Client: What is the target, and where does the binder sit?

Consultant: It is an antibiotic biosynthesis monooxygenase from Niallia, possibly a single domain of it. The site spans helices and strands, with both hydrophobic and polar side chains. Every structure and binding outcome here is computed, not measured.

Client: The target sequence is MIIQLVENTVKPGKKEEYIKNAKEFCKANKENVDGCLGAYVLTDSEKEDSVYIVNVWESQERMGSEKAGGIFLKHKASLKPYFVKNETTLLELV

The starting binder, a nanobody, is QVQLVESGGGLVQVGGSLRLSCVVSGSVDGEYPMGWYRQAPGKRREMVADISYGGTAKYAGSVKGRFTISRDNAKKTSYLQMNNVKPEDTGVYYCRLVGWVLYWGQGTQVTVSS

Structure prediction before any mutation:
């Protein structure tokens, strides 16, 4: 089980719109991609401009599927304009 | 569109050294981990080494102390230095990048001969 953790630093004043679009992306992953075990949008009470998108994958193979790639491509335009930077971490459940 | 291109594979004698490179072409947003995986004939692809964007490395037990992963973020390149190679290191070596999606290279063959 693999956790894709993406920390996004969002543009000032765009956090609510980013969260709305991120929830649509997460819902699309959970509903349409086999091997997506969960998808969540998180905030950090101490980093006002941070929004986390967390995807839980059964495996790297599932994360790398054509379906997963297609869902991201559909939502890319709704996410990209709102963040300043992001960082991806891949974690394994032990 | 993003592509990963491996180079540096080939024939190497037992106990020898080889350096693999993986160049990222295209635009990848954000800060992303990279890694090297390998696949021997008839076996599953296995992790060899991973490196965070900031340079923190992780290795499979079978290669610790012999292989070193590094990266040059300005060149969008990851390196795998393979030292003291063994016959069991033979296989196709794949570069992997984790962004919003998962990218794999086409692979480069490493063959360890006695």

With each chain numbered sequentially, rather than by an antibody scheme, what touches what?

Consultant: In CDR3, the binder's W100 nestles against the target's V6, F25, I53 and F72. In CDR1, its E31 pairs backbone to backbone with the target's N86 and T88, and its D29 forms a salt bridge with the target's K80. Each round is compared with the template, the best design so far.

Client: After V101->L, does the binder attach better?

Consultant: Yes, it is predicted to attach better. In CDR3, valine touches the target's F72, while leucine also reaches G69. The longer side chain probably covers surface that glycine leaves open. L101 joins the template.

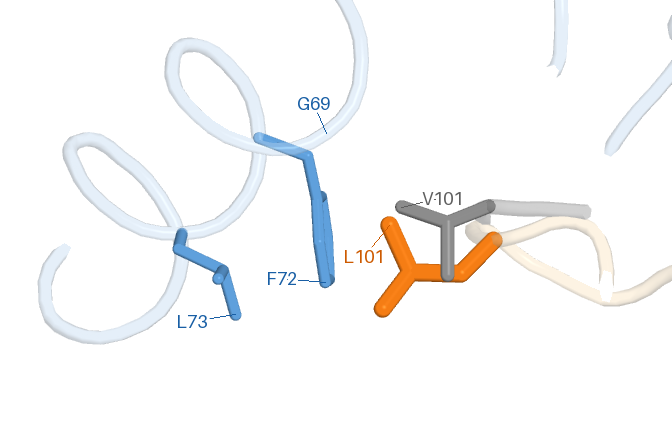
V101->L beside the target's G69, F72 and L73, with the old side chain gray, the new one orange and target residues blue. In every panel, a dashed line is a polar contact in that particular model; the text follows the consensus of the predictions, so the two can differ.

Client: Imagine the template with only Y53->I. How does affinity compare?

Consultant: Predicted affinity is far lower. This CDR2 tyrosine only grazes the target's E87, yet isoleucine leaves no reliable placement for the binder. So faint a contact doesn't explain the loss. Y53 stays.

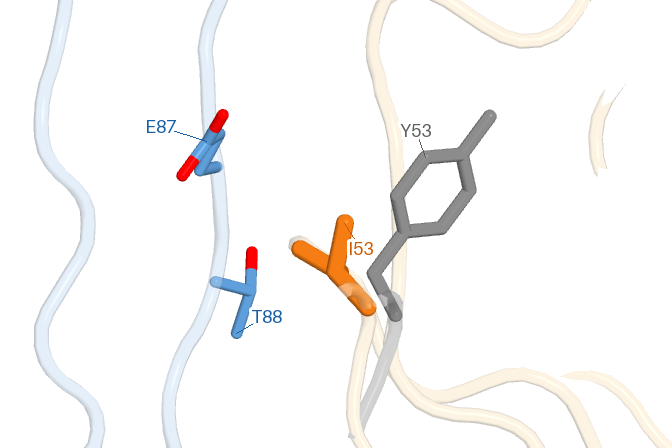
Y53->I with the target's E87 and T88.

Client: What happens to binding with G54->R?

Consultant: Modelled binding stays about the same. The CDR2 glycine makes no lasting contact, and arginine adds a salt bridge to the target's E87. The cost of immobilizing and desolvating arginine may cancel that gain. G54 is kept.

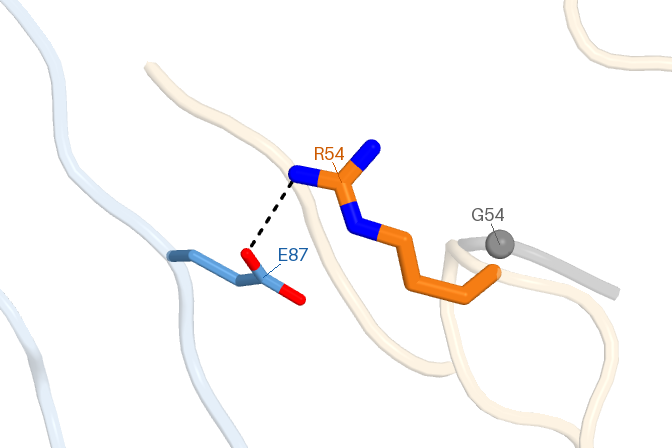
G54->R with the target's E87.

Client: Does L102->S help it attach?

Consultant: No, it is expected to attach less well. This CDR3 leucine lies against the target's Q60 and G64, while serine keeps only G64. New contacts elsewhere, including binder L101 with target L73, apparently don't repay the lost packing. Leucine stays.

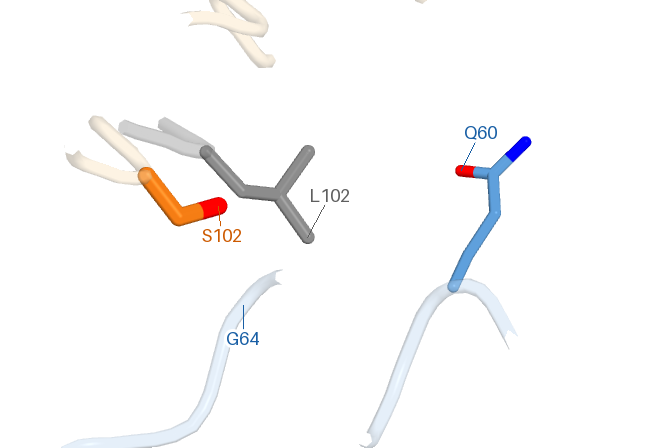
L102->S with the target's Q60 and G64.

Client: And how does affinity compare with L102->Y?

Consultant: It is predicted to be much lower. Leucine's fit against the target's Q60 and G64 gives way to an uncertain binding position. The ring may be too bulky beside this helix, and the template is unchanged.

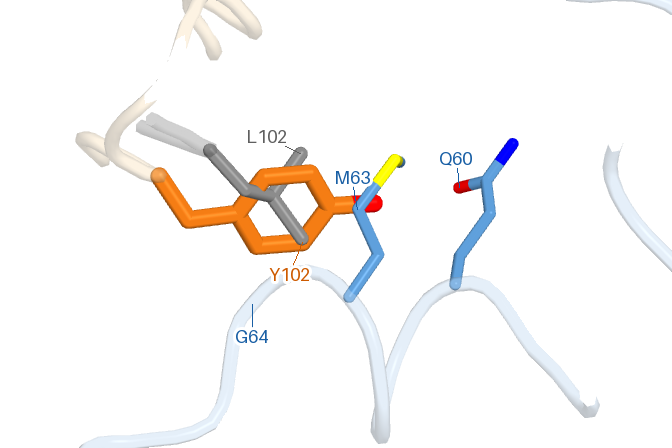
L102->Y with the target's Q60, M63 and G64.

Client: If G99->D is introduced, what happens to binding?

Consultant: Predicted binding increases. Both residues hydrogen-bond to the target's Q4 through their backbone, so contacts don't account for the gain. Aspartate might restrict the flexibility of CDR3. D99 is carried forward.

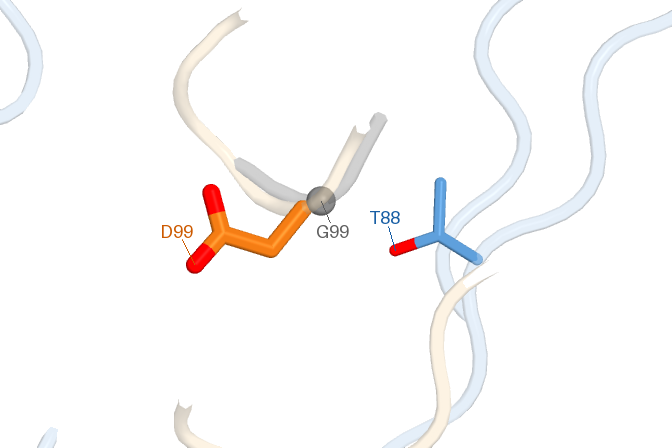
G99->D with the target's T88.

Client: Does the binder attach better after P33->A?

Consultant: No, far less well in the prediction. This CDR1 proline rests on the target's T88, and with alanine no dependable arrangement emerges. The ring plausibly supplies both packing and backbone rigidity. Proline remains.

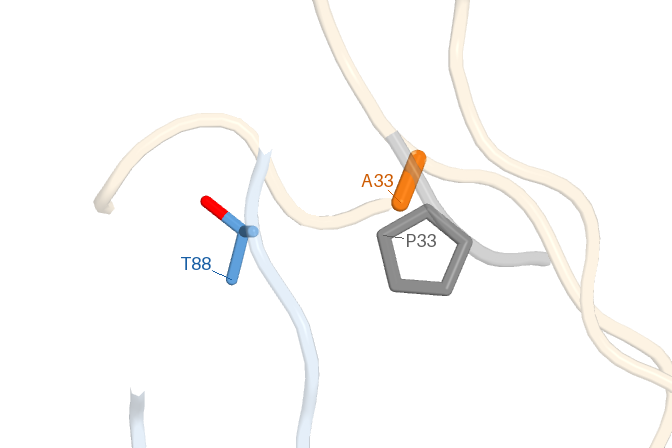
P33->A with the target's T88.

Client: Suppose the only difference is R96->G. How is affinity affected?

Consultant: Computed affinity is far lower. The CDR3 arginine hydrogen-bonds to the target's Q60, whereas the glycine variant has no convincing placement. Glycine removes the hydrogen-bonding side chain and may also loosen the base of the loop. R96 stays.

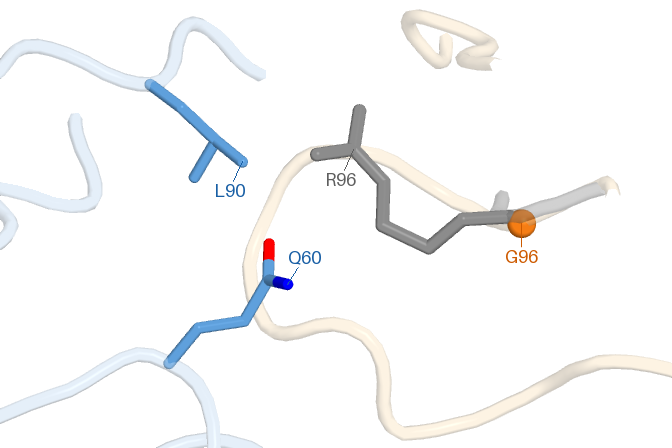
R96->G, laid onto the earlier design's pose, with the target's Q60 and L90.

Client: What does L101->F do to binding?

Consultant: Modelled binding drops sharply. Leucine contacts the target's G69 and F72, but phenylalanine leaves the complex poorly defined. Considering valine too, this spot seems to reward reach without accommodating a broad, rigid ring. Leucine is retained.

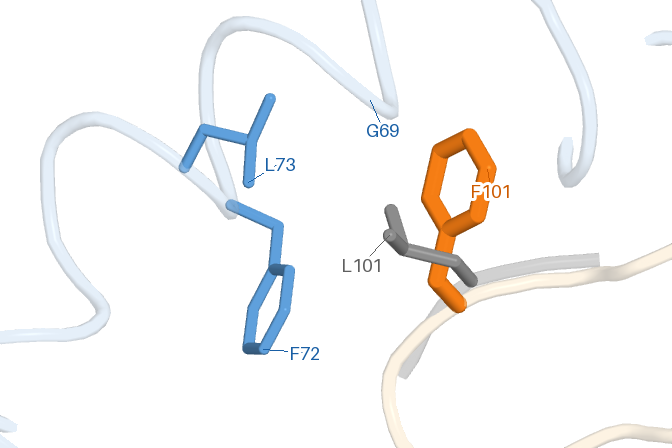
L101->F with the target's G69, F72 and L73.

Client: Is attachment better with L102->A?

Consultant: No, it is predicted to be far worse. Alanine loses leucine's contact with the target's Q60 and merely brushes G64, suggesting too little side chain to fill the space. The contacts don't clearly explain why serine's earlier loss is milder. Leucine stays.

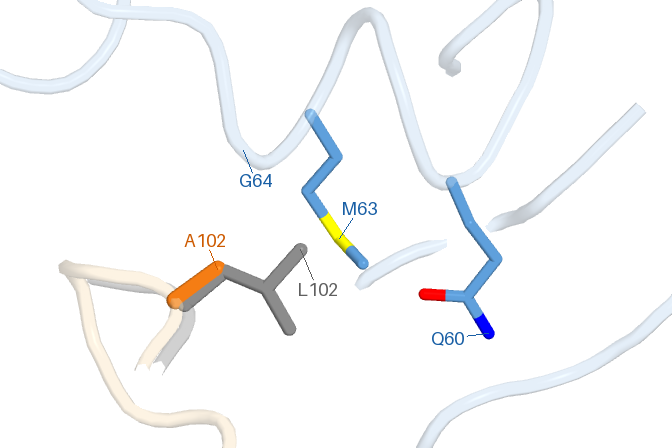
L102->A with the target's Q60, M63 and G64.

Client: Picture the template with G30->L. How does affinity compare?

Consultant: Expected affinity is much lower. The CDR1 glycine just skims the target's N86, and leucine yields no trustworthy docking position. The loop may need glycine's backbone freedom, or lack room for a side chain. G30 remains.

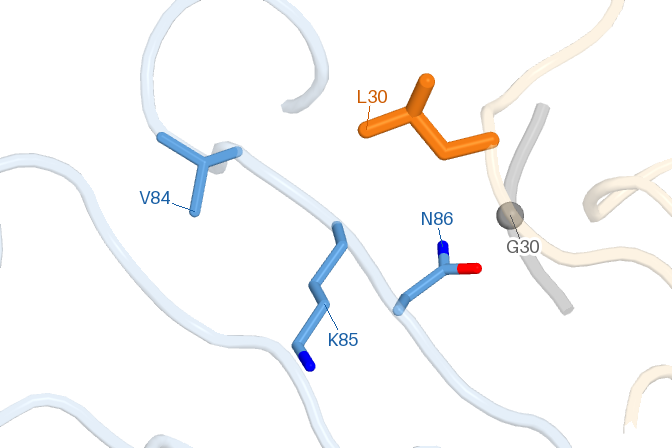
G30->L with the target's V84, K85 and N86.

Client: What happens to binding with L102->V?

Consultant: Computed binding increases. Where leucine touches the target's Q60 and G64, valine touches M63 and G64, and the binder's framework W104 now meets Q60. A compact, branched hydrophobic group seems to fit between serine or alanine, which are too small, and tyrosine, which is too large. V102 enters the template.

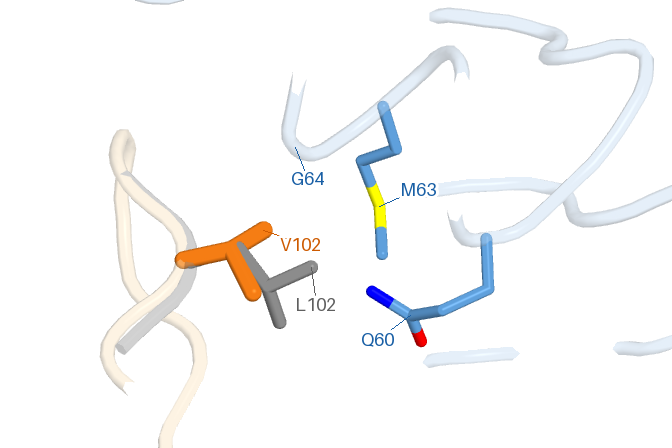
L102->V with the target's Q60, M63 and G64.

Client: After E31->R, does it attach better?

Consultant: Yes, better attachment is predicted. The CDR1 glutamate sits against the target's like-charged E87. Arginine keeps that packing and the backbone bonds to N86 and T88, while forming a salt bridge with E87. Relieving repulsion may be why this helps when arginine at binder position 54 doesn't. R31 is carried forward.

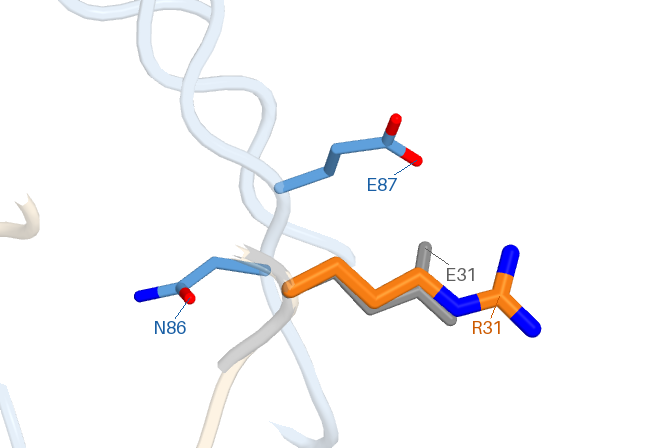
E31->R with the target's N86 and E87.

Client: How does a version with only T56->S compare in affinity?

Consultant: Predicted affinity is roughly unchanged. Neither residue at this CDR2 position consistently touches the target, so losing a methyl group probably matters little. T56 is kept.

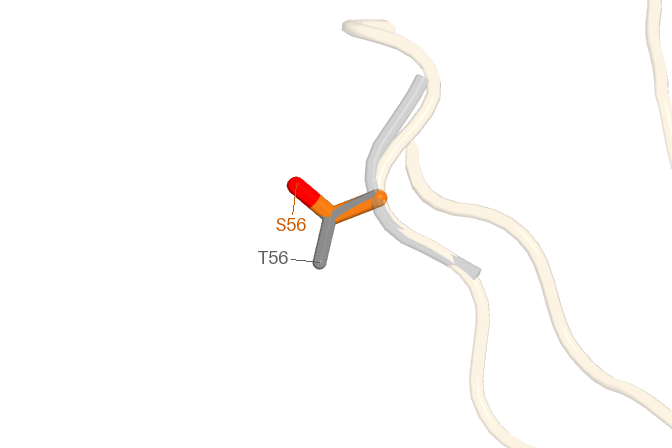
T56->S, with no target residue close enough to be drawn.

Client: What does P33->S do to binding?

Consultant: It falls steeply in the model. Proline now rests on the target's T88 and L90, and serine keeps only L90. A new hydrogen bond from binder K58 to L90's backbone doesn't compensate. As with alanine, the ring's shape and stiffness seem hard to replace, so proline stays.

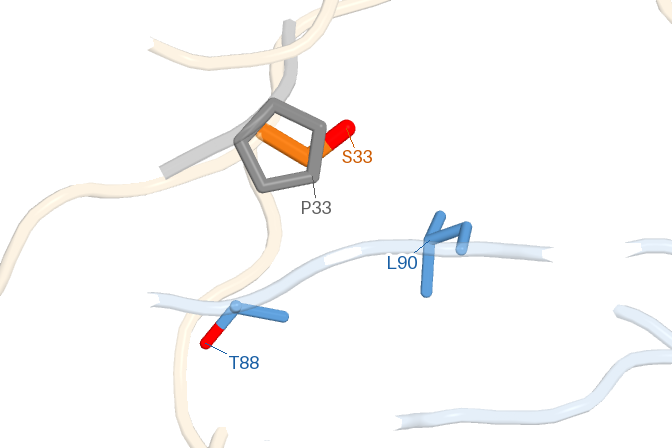
P33->S with the target's T88 and L90.

Client: Does V98->T make it attach better?

Consultant: No, it is predicted to attach less well. In CDR3, both residues contact the target's M63 and L90. Threonine has a similar shape, but likely pays for putting a hydroxyl against hydrophobic neighbors. Valine remains.

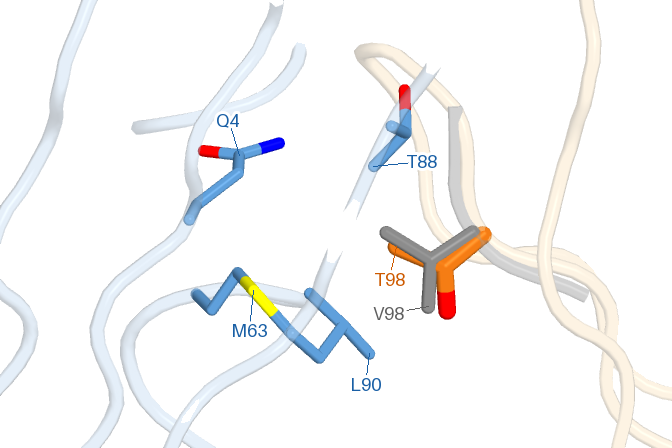
V98->T with the target's Q4, M63, T88 and L90.

Client: Which design is best overall?

Consultant: The one with E31->R/G99->D/V101->L/L102->V. It is predicted to bind far better than the start, with a confidently modelled interface.

Its sequence is QVQLVESGGGLVQVGGSLRLSCVVSGSVDGRYPMGWYRQAPGKRREMVADISYGGTAKYAGSVKGRFTISRDNAKKTSYLQMNNVKPEDTGVYYCRLVDWLVYWGQGTQVTVSS

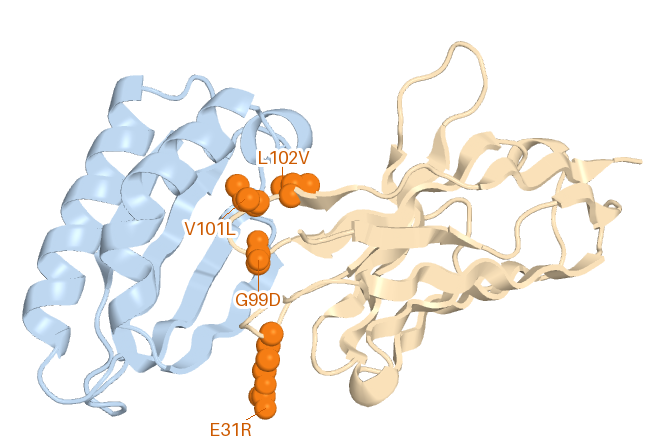
The whole final complex, with the target pale blue, the binder pale orange and the side chains that differ from the start as orange spheres.

Client: So what does this target want from a binder?

Consultant: The predictions favor a closely fitted hydrophobic CDR3: valine at 98 against the target's M63 and L90, leucine at 101 against G69 and F72, and valine at 102 against M63 and G64. Aspartate beats glycine at 99. The binder's W100, never varied, lies among the target's V6, N8, F25, I53 and F72.

Around that core, they favor the binder's R31 facing target E87, its P33 on T88 and L90, and its R96 bonding to Q60, with G30 and Y53 preserved. The binder's D29, R44 and K58 make untested salt bridges to the target's K80, E61 and E92, respectively.

They disfavor aromatic rings at binder positions 101 and 102, tiny side chains at 102, a hydroxyl at 98, leucine at 30, and a negative charge at 31 beside the target's E87.